# Designing an antibody Fv against Cgl0243/cg0297

The target is the nucleoid-associated protein Cgl0243/cg0297 of *Corynebacterium glutamicum*: MTQPDMSQILAQAQQMQAQLQAAQQEILATTVVGNAGNGLVTVTMAGNGEVSAVTVDPKVVDPEDVETLQDLLLGAFKDAHNKVANVAEEKMGPLSQGMGGLF

The starting Fv, numbered sequentially along each chain, is: VH: QVQLVQSGGEVKKPGASVKVSCKASGYTFTDYIISWVRQAPGQGLEWMGWINPKNGESKYAQKVQGRVSMTIDTHTSTANMELRSLRSDDTAVYYCAKGGSLKDKFGSKGDLSVWGQGTTVTVSS VL: DVVMTQSPLSLPVTLGQPASISCRSSQSLQIGIYPDPLSWFQQRPGQSPRRLIYKASTRDSGVPDRFSGSGSGTDFTLKISRVEAEDVGVYYCMQSLYFPVTFGGGTKVEIK

The two are predicted to dock like this:
Amino acid sequence: MTQPDMSQILAQAQQMQAQLQAAQQEILATTVVGNAGNGLVTVTMAGNGEVSAVTVDPKVVDPEDVETLQDLLLGAFKDAHNKVANVAEEKMGPLSQGMGGLF
Amino acid sequence: QVQLVQSGGEVKKPGASVKVSCKASGYTFTDYIISWVRQAPGQGLEWMGWINPKNGESKYAQKVQGRVSMTIDTHTSTANMELRSLRSDDTAVYYCAKGGSLKDKFGSKGDLSVWGQGTTVTVSS
Amino acid sequence: DVVMTQSPLSLPVTLGQPASISCRSSQSLQIGIYPDPLSWFQQRPGQSPRRLIYKASTRDSGVPDRFSGSGSGTDFTLKISRVEAEDVGVYYCMQSLYFPVTFGGGTKVEIK
């Protein structure tokens, strides 16, 4: 083992750790809004999955049709979850390419 | 039926080399990472490195960098690990392990789902 | 390197009683909503390690439901709801997010 090889390996490891930590911070700082029914129901979600707000348009609040409200709520939560997952994929994608598939 | 079968134990002198083989069966060999882990007598587990069996790319832990070579033979579904310039503190049981899928993301590739039976390497003068 | 710290190092337990093992990571393993890449292994005397839990809380195939994993970020726990004689061995946590992959120091579970 030579000095240059050790230095290059250490530098690459430190860069990868810093990039991963930065991506973790960017993902945690993300807030998304999932919606269903063109905004009839919205869910505000942080990058770690914590929900901070839910909005429901009064015209979908019908005691005789609770199923539609439940479906819209489920759709809004799923949409928010997918948006947060996509942010994680976008922030981590460059790191995966640089690792030759080992990341 | 996933199985990793390793070569037999070896006794080596300091300065020699050892090659441990790991034959995989029961899954598509080229779709999953192979990792190597060792365990000195009475000690915990120490990760040595991993190899992508599809393209042959490998990464090694710093402690063994420069002394280790990990290789793949896709025809026989066999992973090999060679450790050179052996020292007495290389005495350990050496394990191969099936990692995560090459399609897995965000740390799942580095998991260790199935382990070989282990190969004891004893380095003594 | 990410340091994985387990406690306790030795865990004498009474048969049929619960057991709990702690694992702490020196770096957060959280990656948004993706499962934390934290695994638990059991090594019975004289045997190879066996994976019990992966992705922090997912039980591996064939693992009894008395084993459960929990936690996120830096703090993780393996629980055995009712210890059986076959649970004797050393338990290791492992993180696979940061290079190099690192293990905890192990927790030896014994029947008292």

All structures and outcomes here are computed predictions, not laboratory measurements.

## Round 1

What do VH F106Y, VH D111N and VL I33P together do to binding? Predicted binding falls sharply, and the complex cannot be modelled reliably. In the parent sequence, VH Phe106 rests against target Glu89 and Met92, and VL Ile33 against target His81, Val84 and Ala85. VH Asp111 has no stable contact. Proline may distort CDR-L1, but no edit is isolated.

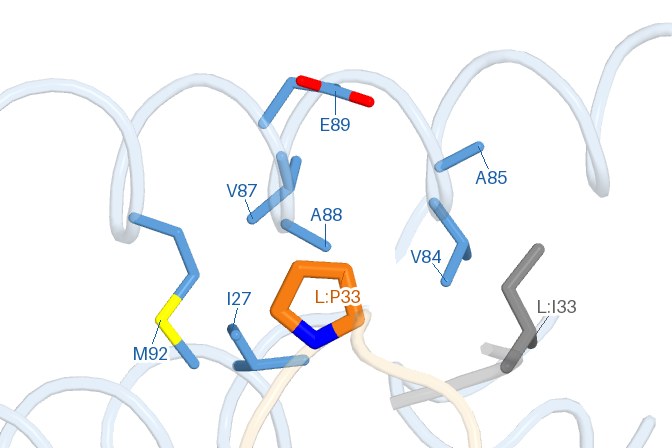
VL I33P overlaid on the parent pose near target Val84, Ala85 and Ala88, with the old side chain gray, the new orange and the target blue. These views use one predicted model apiece and draw its polar contacts as dashes; a bond that most other predictions lack is treated as absent in the text.

## Round 2

Do VH D104T, VL Y34D and VL F99Y bring a gain of affinity? No, predicted affinity drops, and the pose is uncertain. Of the original residues, only VL Tyr34 engages firmly, touching target Ala85 and Ala88 and hydrogen-bonding to Glu89. An aspartate there could repel that glutamate.

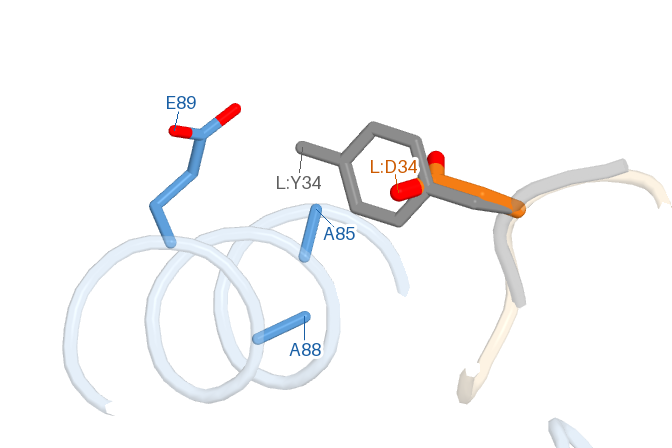
VL Y34D overlaid on the parent pose beside target Ala85, Ala88 and Glu89.

## Round 3

Does VL S28G favour binding or disfavour it? Neither, the prediction suggests, so the parent sequence stays. This residue hydrogen-bonds to target Gln24 through its backbone, which glycine does too. Elsewhere, VH Lys59 loses contact with target Met99.

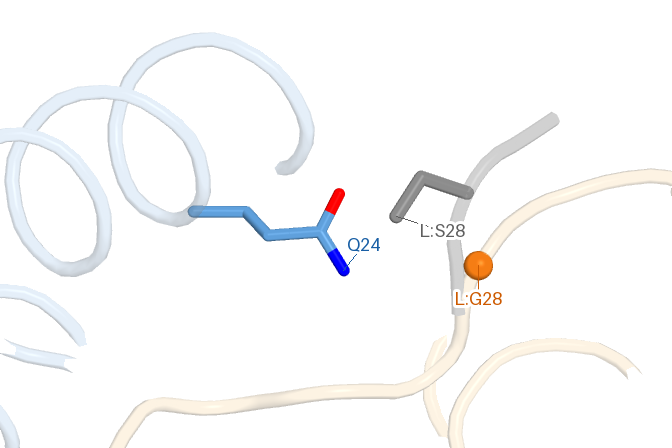
VL S28G beside target Gln24.

## Round 4

How does binding respond to VH F106Y, VL Y34I and VL F99S? It is predicted to be much weaker, with no dependable pose. Isoleucine cannot make VL Tyr34's hydrogen bond to target Glu89, and tyrosine adds a hydroxyl to the VH ring beside target Met92. F106Y also features in round 1, which makes it suspect without establishing blame.

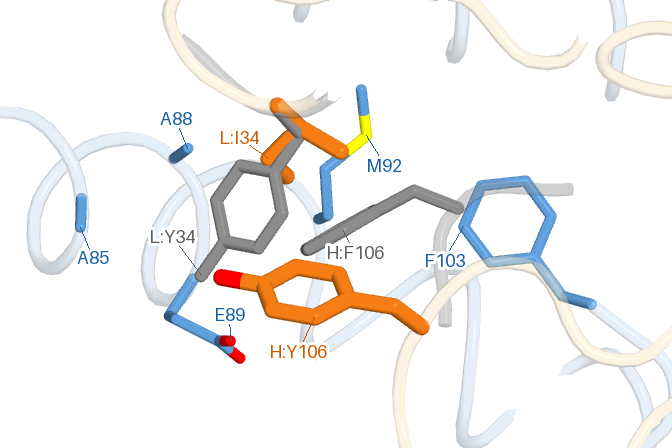
VL Y34I and VH F106Y overlaid on the parent pose near target Ala88, Glu89 and Met92.

## Round 5

Is affinity raised by VL Q30L, I31W and Y98N? No, computed affinity falls steeply, and the binder's placement is unclear. VL Tyr98 lies along target Gln17, Leu20 and Gln21 and hydrogen-bonds to Gln24, a span probably beyond asparagine. Tryptophan might also crowd target Met92, which VL Ile31 touches. VL Gln30 bonds through its backbone, so its side chain may matter less.

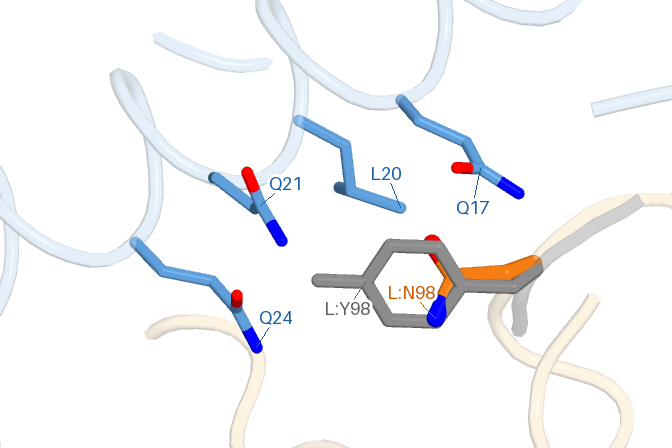
VL Y98N overlaid on the parent pose by target Gln17, Leu20, Gln21 and Gln24.

## Round 6

Do VH E57A, K109D and G110L help or hinder binding? They are predicted to hinder it greatly, leaving the pose unresolved. VH Lys109 touches target Gly101 and Leu102 and hydrogen-bonds to the Gly101 backbone. Short, acidic aspartate cannot donate such a bond from its side chain, a plausible cause, since VH Glu57 and Gly110 make little or no contact.

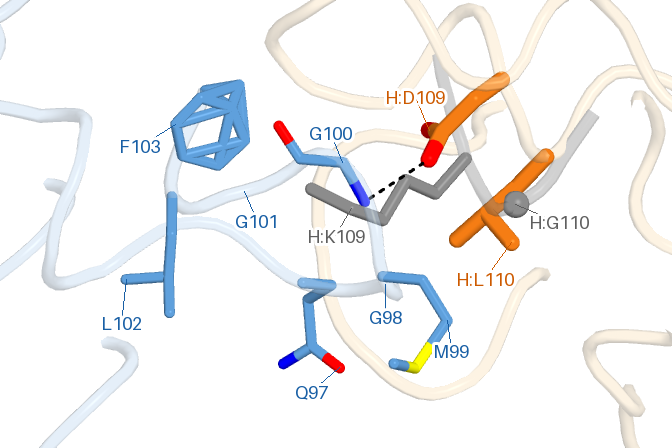
VH K109D and G110L near target Gly101, Leu102 and Phe103.

## Round 7

What is the binding consequence of VH F106Q? Modelled binding is greatly reduced, and no trustworthy pose emerges. This lone edit replaces the ring against target Glu89 and Met92 with a flexible amide, suggesting that the site needs a broad nonpolar surface.

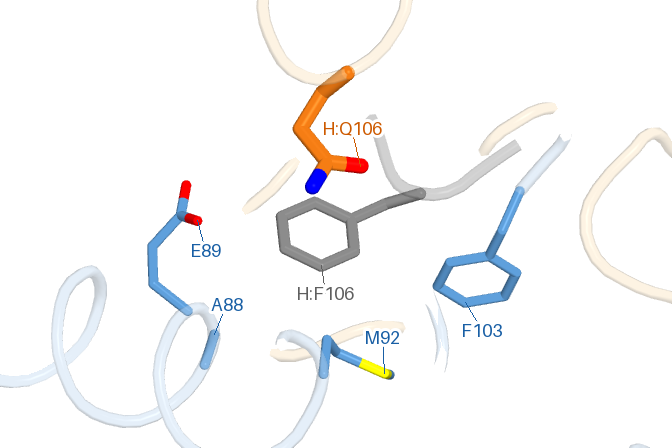
VH F106Q overlaid on the parent pose near target Glu89, Met92 and Phe103.

## Round 8

Does affinity improve with VH W50K, VL S28D and VL I33L? No, it is predicted to decline, with the pose in doubt. Lysine puts a charge where VH Trp50 meets hydrophobic target Leu102, leucine reshapes the contact with target Val84, and aspartate adds charge near target Gln24. Any could contribute.

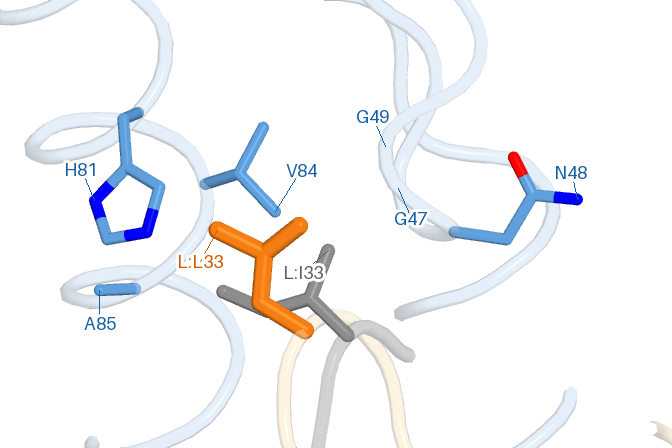
VL I33L near target His81, Val84 and Ala85.

## Round 9

Is VH G110V favourable or unfavourable for binding? It is favourable in the prediction, and the variant becomes the parent sequence. Neither glycine nor valine makes lasting target contact, but neighbouring VH Lys109 gains a hydrogen bond to the backbone of target Ser96. Valine may restrict CDR-H3 in a way that positions the lysine.

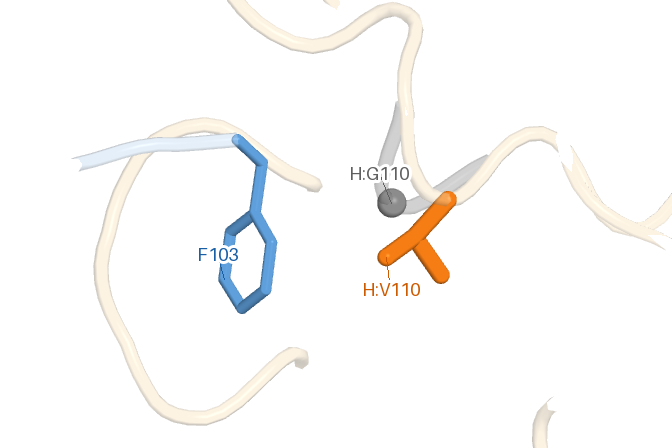
VH G110V near target Phe103.

## Round 10

What happens to binding with VL I33V, L97W and Y98E? It is expected to weaken severely, and the modelled pose is unreliable. VL Leu97 and Tyr98 both lean on target Leu20. Added bulk at one and a charge replacing the ring at the other could spoil that patch. I33V trims one carbon at the target Val84 contact, and its share is unknown.

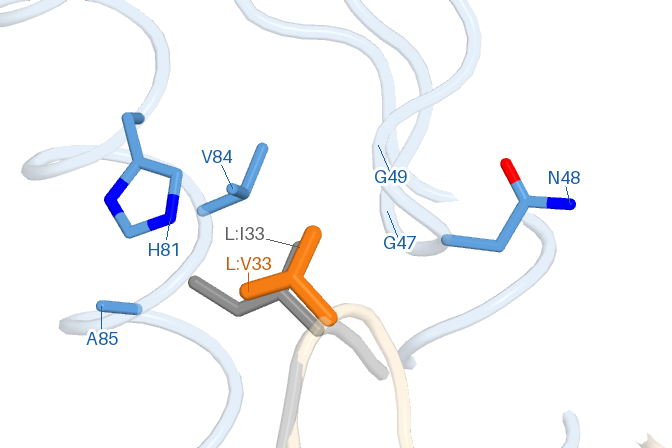
VL I33V overlaid on the parent pose near target His81, Val84 and Ala85.

## Round 11

Is VH E57F a gain-of-affinity edit? No, predicted affinity is far lower. VH Glu57 touches target Met99, while phenylalanine also reaches target Gly100 and Leu102. However, VH Lys109 loses its bond to target Ser96. The ring may displace the target's tail, so wider contact need not mean a better fit.

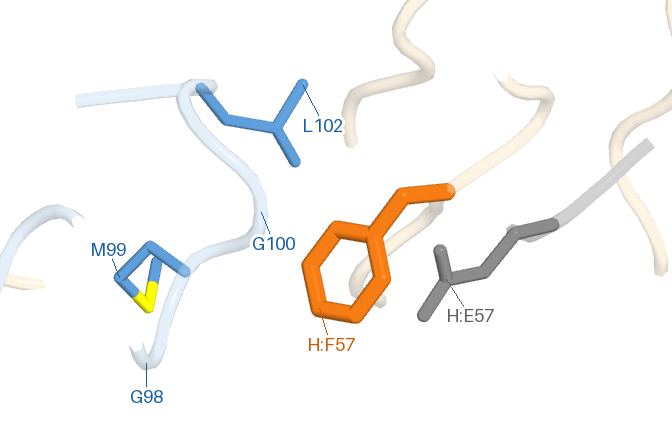
VH E57F beside target Met99, Gly100 and Leu102.

## Round 12

Does VH K103D favour binding? No, it is predicted to disfavour it. Neither side chain holds a target contact, so the effect seems indirect. VH Lys109 trades its bond to target Ser96 for one to Gly101, and VH Trp50 and Glu57 lose target Met99.

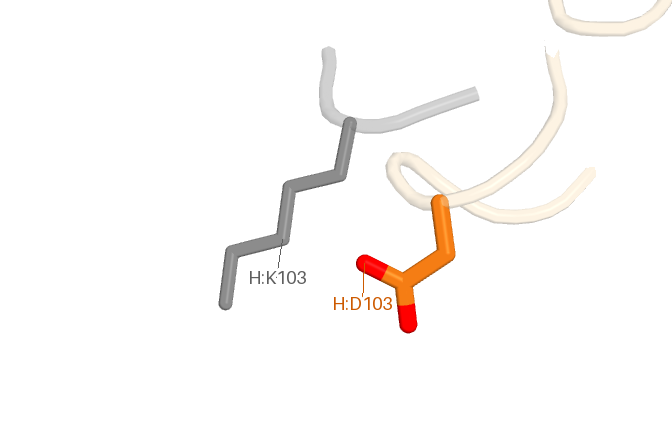
VH K103D, with no target residue close enough to draw.

## Round 13

How do VL L29Q, I33V and D60A affect binding? Predicted binding is enhanced, and all three join the parent sequence. VL Val33 keeps isoleucine's contacts with target His81, Val84 and Ala85. VL position 29 still only grazes target Gln24, and position 60 stays out of contact. VH Lys109 gains a bond to the target Gly101 backbone, and VL Tyr98 settles against target Gln24. No single edit can be credited, but Val33 is evidently tolerated.

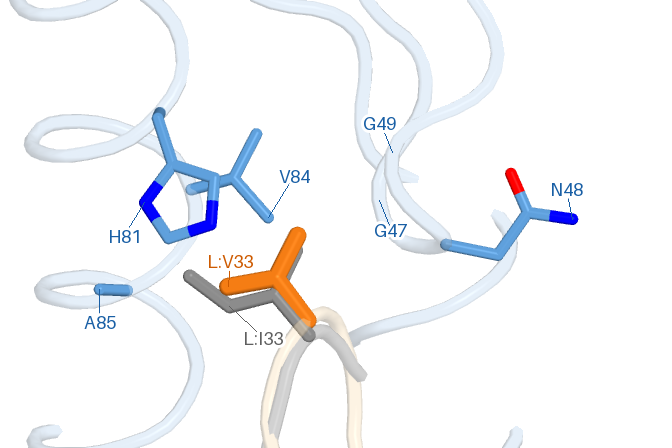
VL I33V near target Asn48, His81, Val84 and Ala85.

## Round 14

Do VL I31W, Y34H and Y98H increase affinity? No, computed affinity is much poorer, with no credible pose. Histidines shorten the reach of both VL tyrosines, which hydrogen-bond to target Glu89 and Gln24 respectively. Tryptophan may again crowd target Met92, though the effects cannot be separated.

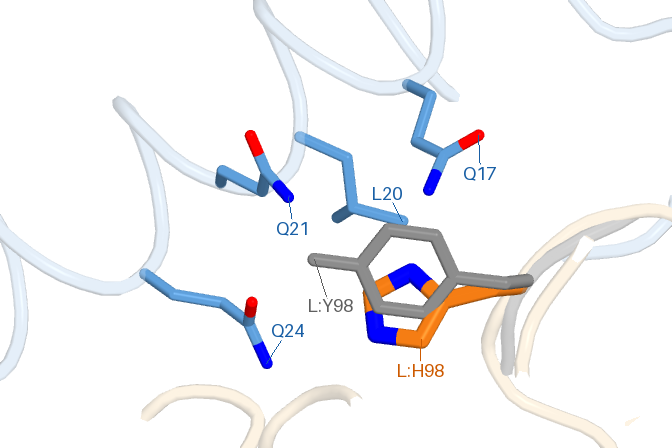
VL Y98H overlaid on the parent pose by target Gln17, Leu20, Gln21 and Gln24.

## Round 15

Do VH K103D, VH D104E and VL Y34L work for binding or against it? They are predicted to favour it, and all are carried forward. VL Leu34 keeps contact with target Ala85, Ala88 and Glu89 but gives up the hydrogen bond, while VH Lys105 loses its salt bridge to Glu89. Neither bond appears essential. VH Val110 now meets target Leu102, and VL Val33 meets target Asn48. The edited VH residues have no stable contacts, and K103D alone scores worse in round 12, so its effect may depend on context or be outweighed.

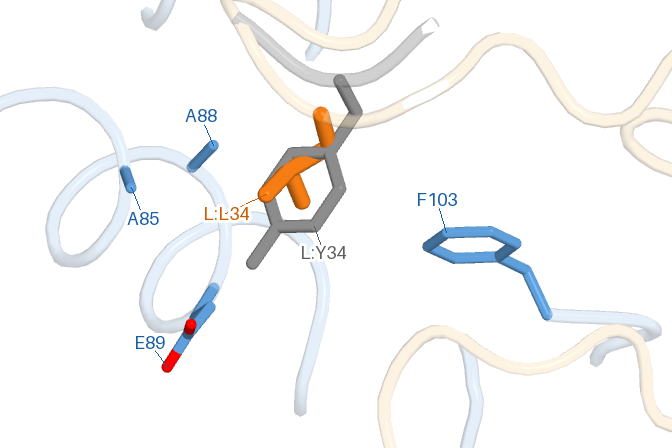
VL Y34L beside target Ala85, Ala88 and Glu89.

## Round 16

What follows for binding from VH K109L, VL V33L and VL Y98N? Predicted binding drops heavily, and the pose shifts. Leucine forfeits VH Lys109's hydrogen bonds to the backbone of target Ser96, Gly98, Gly101 and Leu102. VL Leu33 loses valine's backbone bond to target Gly47 and its contact with Ala85. VL Asn98 merely brushes target Gln17 and Leu20. These losses probably compound.

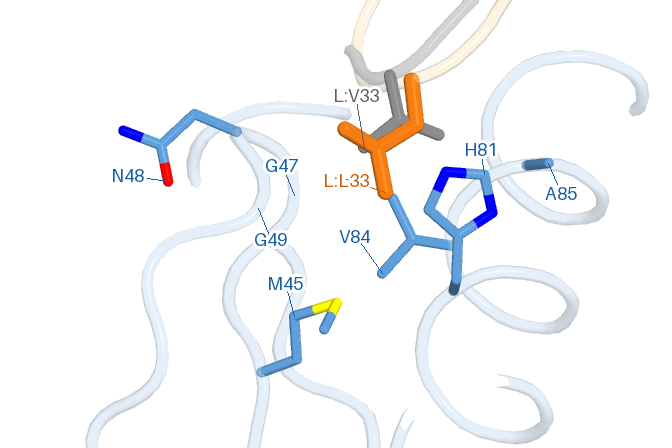
VL V33L near target Gly47, Gly49, His81 and Val84.

## What this target wants

The best design comes from round 15 and is predicted to bind far better than the start. It carries VH K103D, D104E and G110V with VL L29Q, I33V, Y34L and D60A: VH: QVQLVQSGGEVKKPGASVKVSCKASGYTFTDYIISWVRQAPGQGLEWMGWINPKNGESKYAQKVQGRVSMTIDTHTSTANMELRSLRSDDTAVYYCAKGGSLDEKFGSKVDLSVWGQGTTVTVSS VL: DVVMTQSPLSLPVTLGQPASISCRSSQSQQIGVLPDPLSWFQQRPGQSPRRLIYKASTRASGVPDRFSGSGSGTDFTLKISRVEAEDVGVYYCMQSLYFPVTFGGGTKVEIK

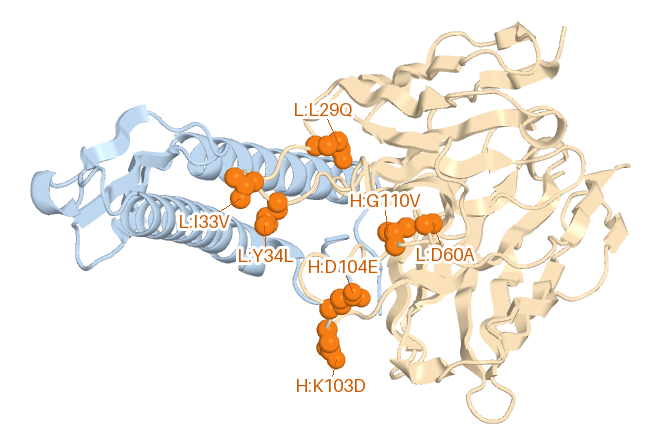
The final complex, with the target pale blue, the binder pale orange and changed side chains as orange spheres.

At the target's tail, the predictions favour a long hydrogen-bond donor, VH Lys109, with Val110 beside it and VH Trp50 against target Met99 and Leu102. Along the target helix from His81 to Met92, they favour nonpolar side chains: Phe at VH 106, and Ile, Val and Leu at VL 31, 33 and 34. Around target Leu20, Gln21 and Gln24, they favour VL Leu97 and Tyr98, whose ring and hydroxyl supply both packing and hydrogen bonding. VL 28 and 30 contribute through their backbones.

The predictions argue most directly against glutamine at VH 106 and phenylalanine at VH 57. Replacing VH Lys109 or VL Tyr98, or enlarging VL Ile31, also looks unwise, though that evidence comes only from combined edits.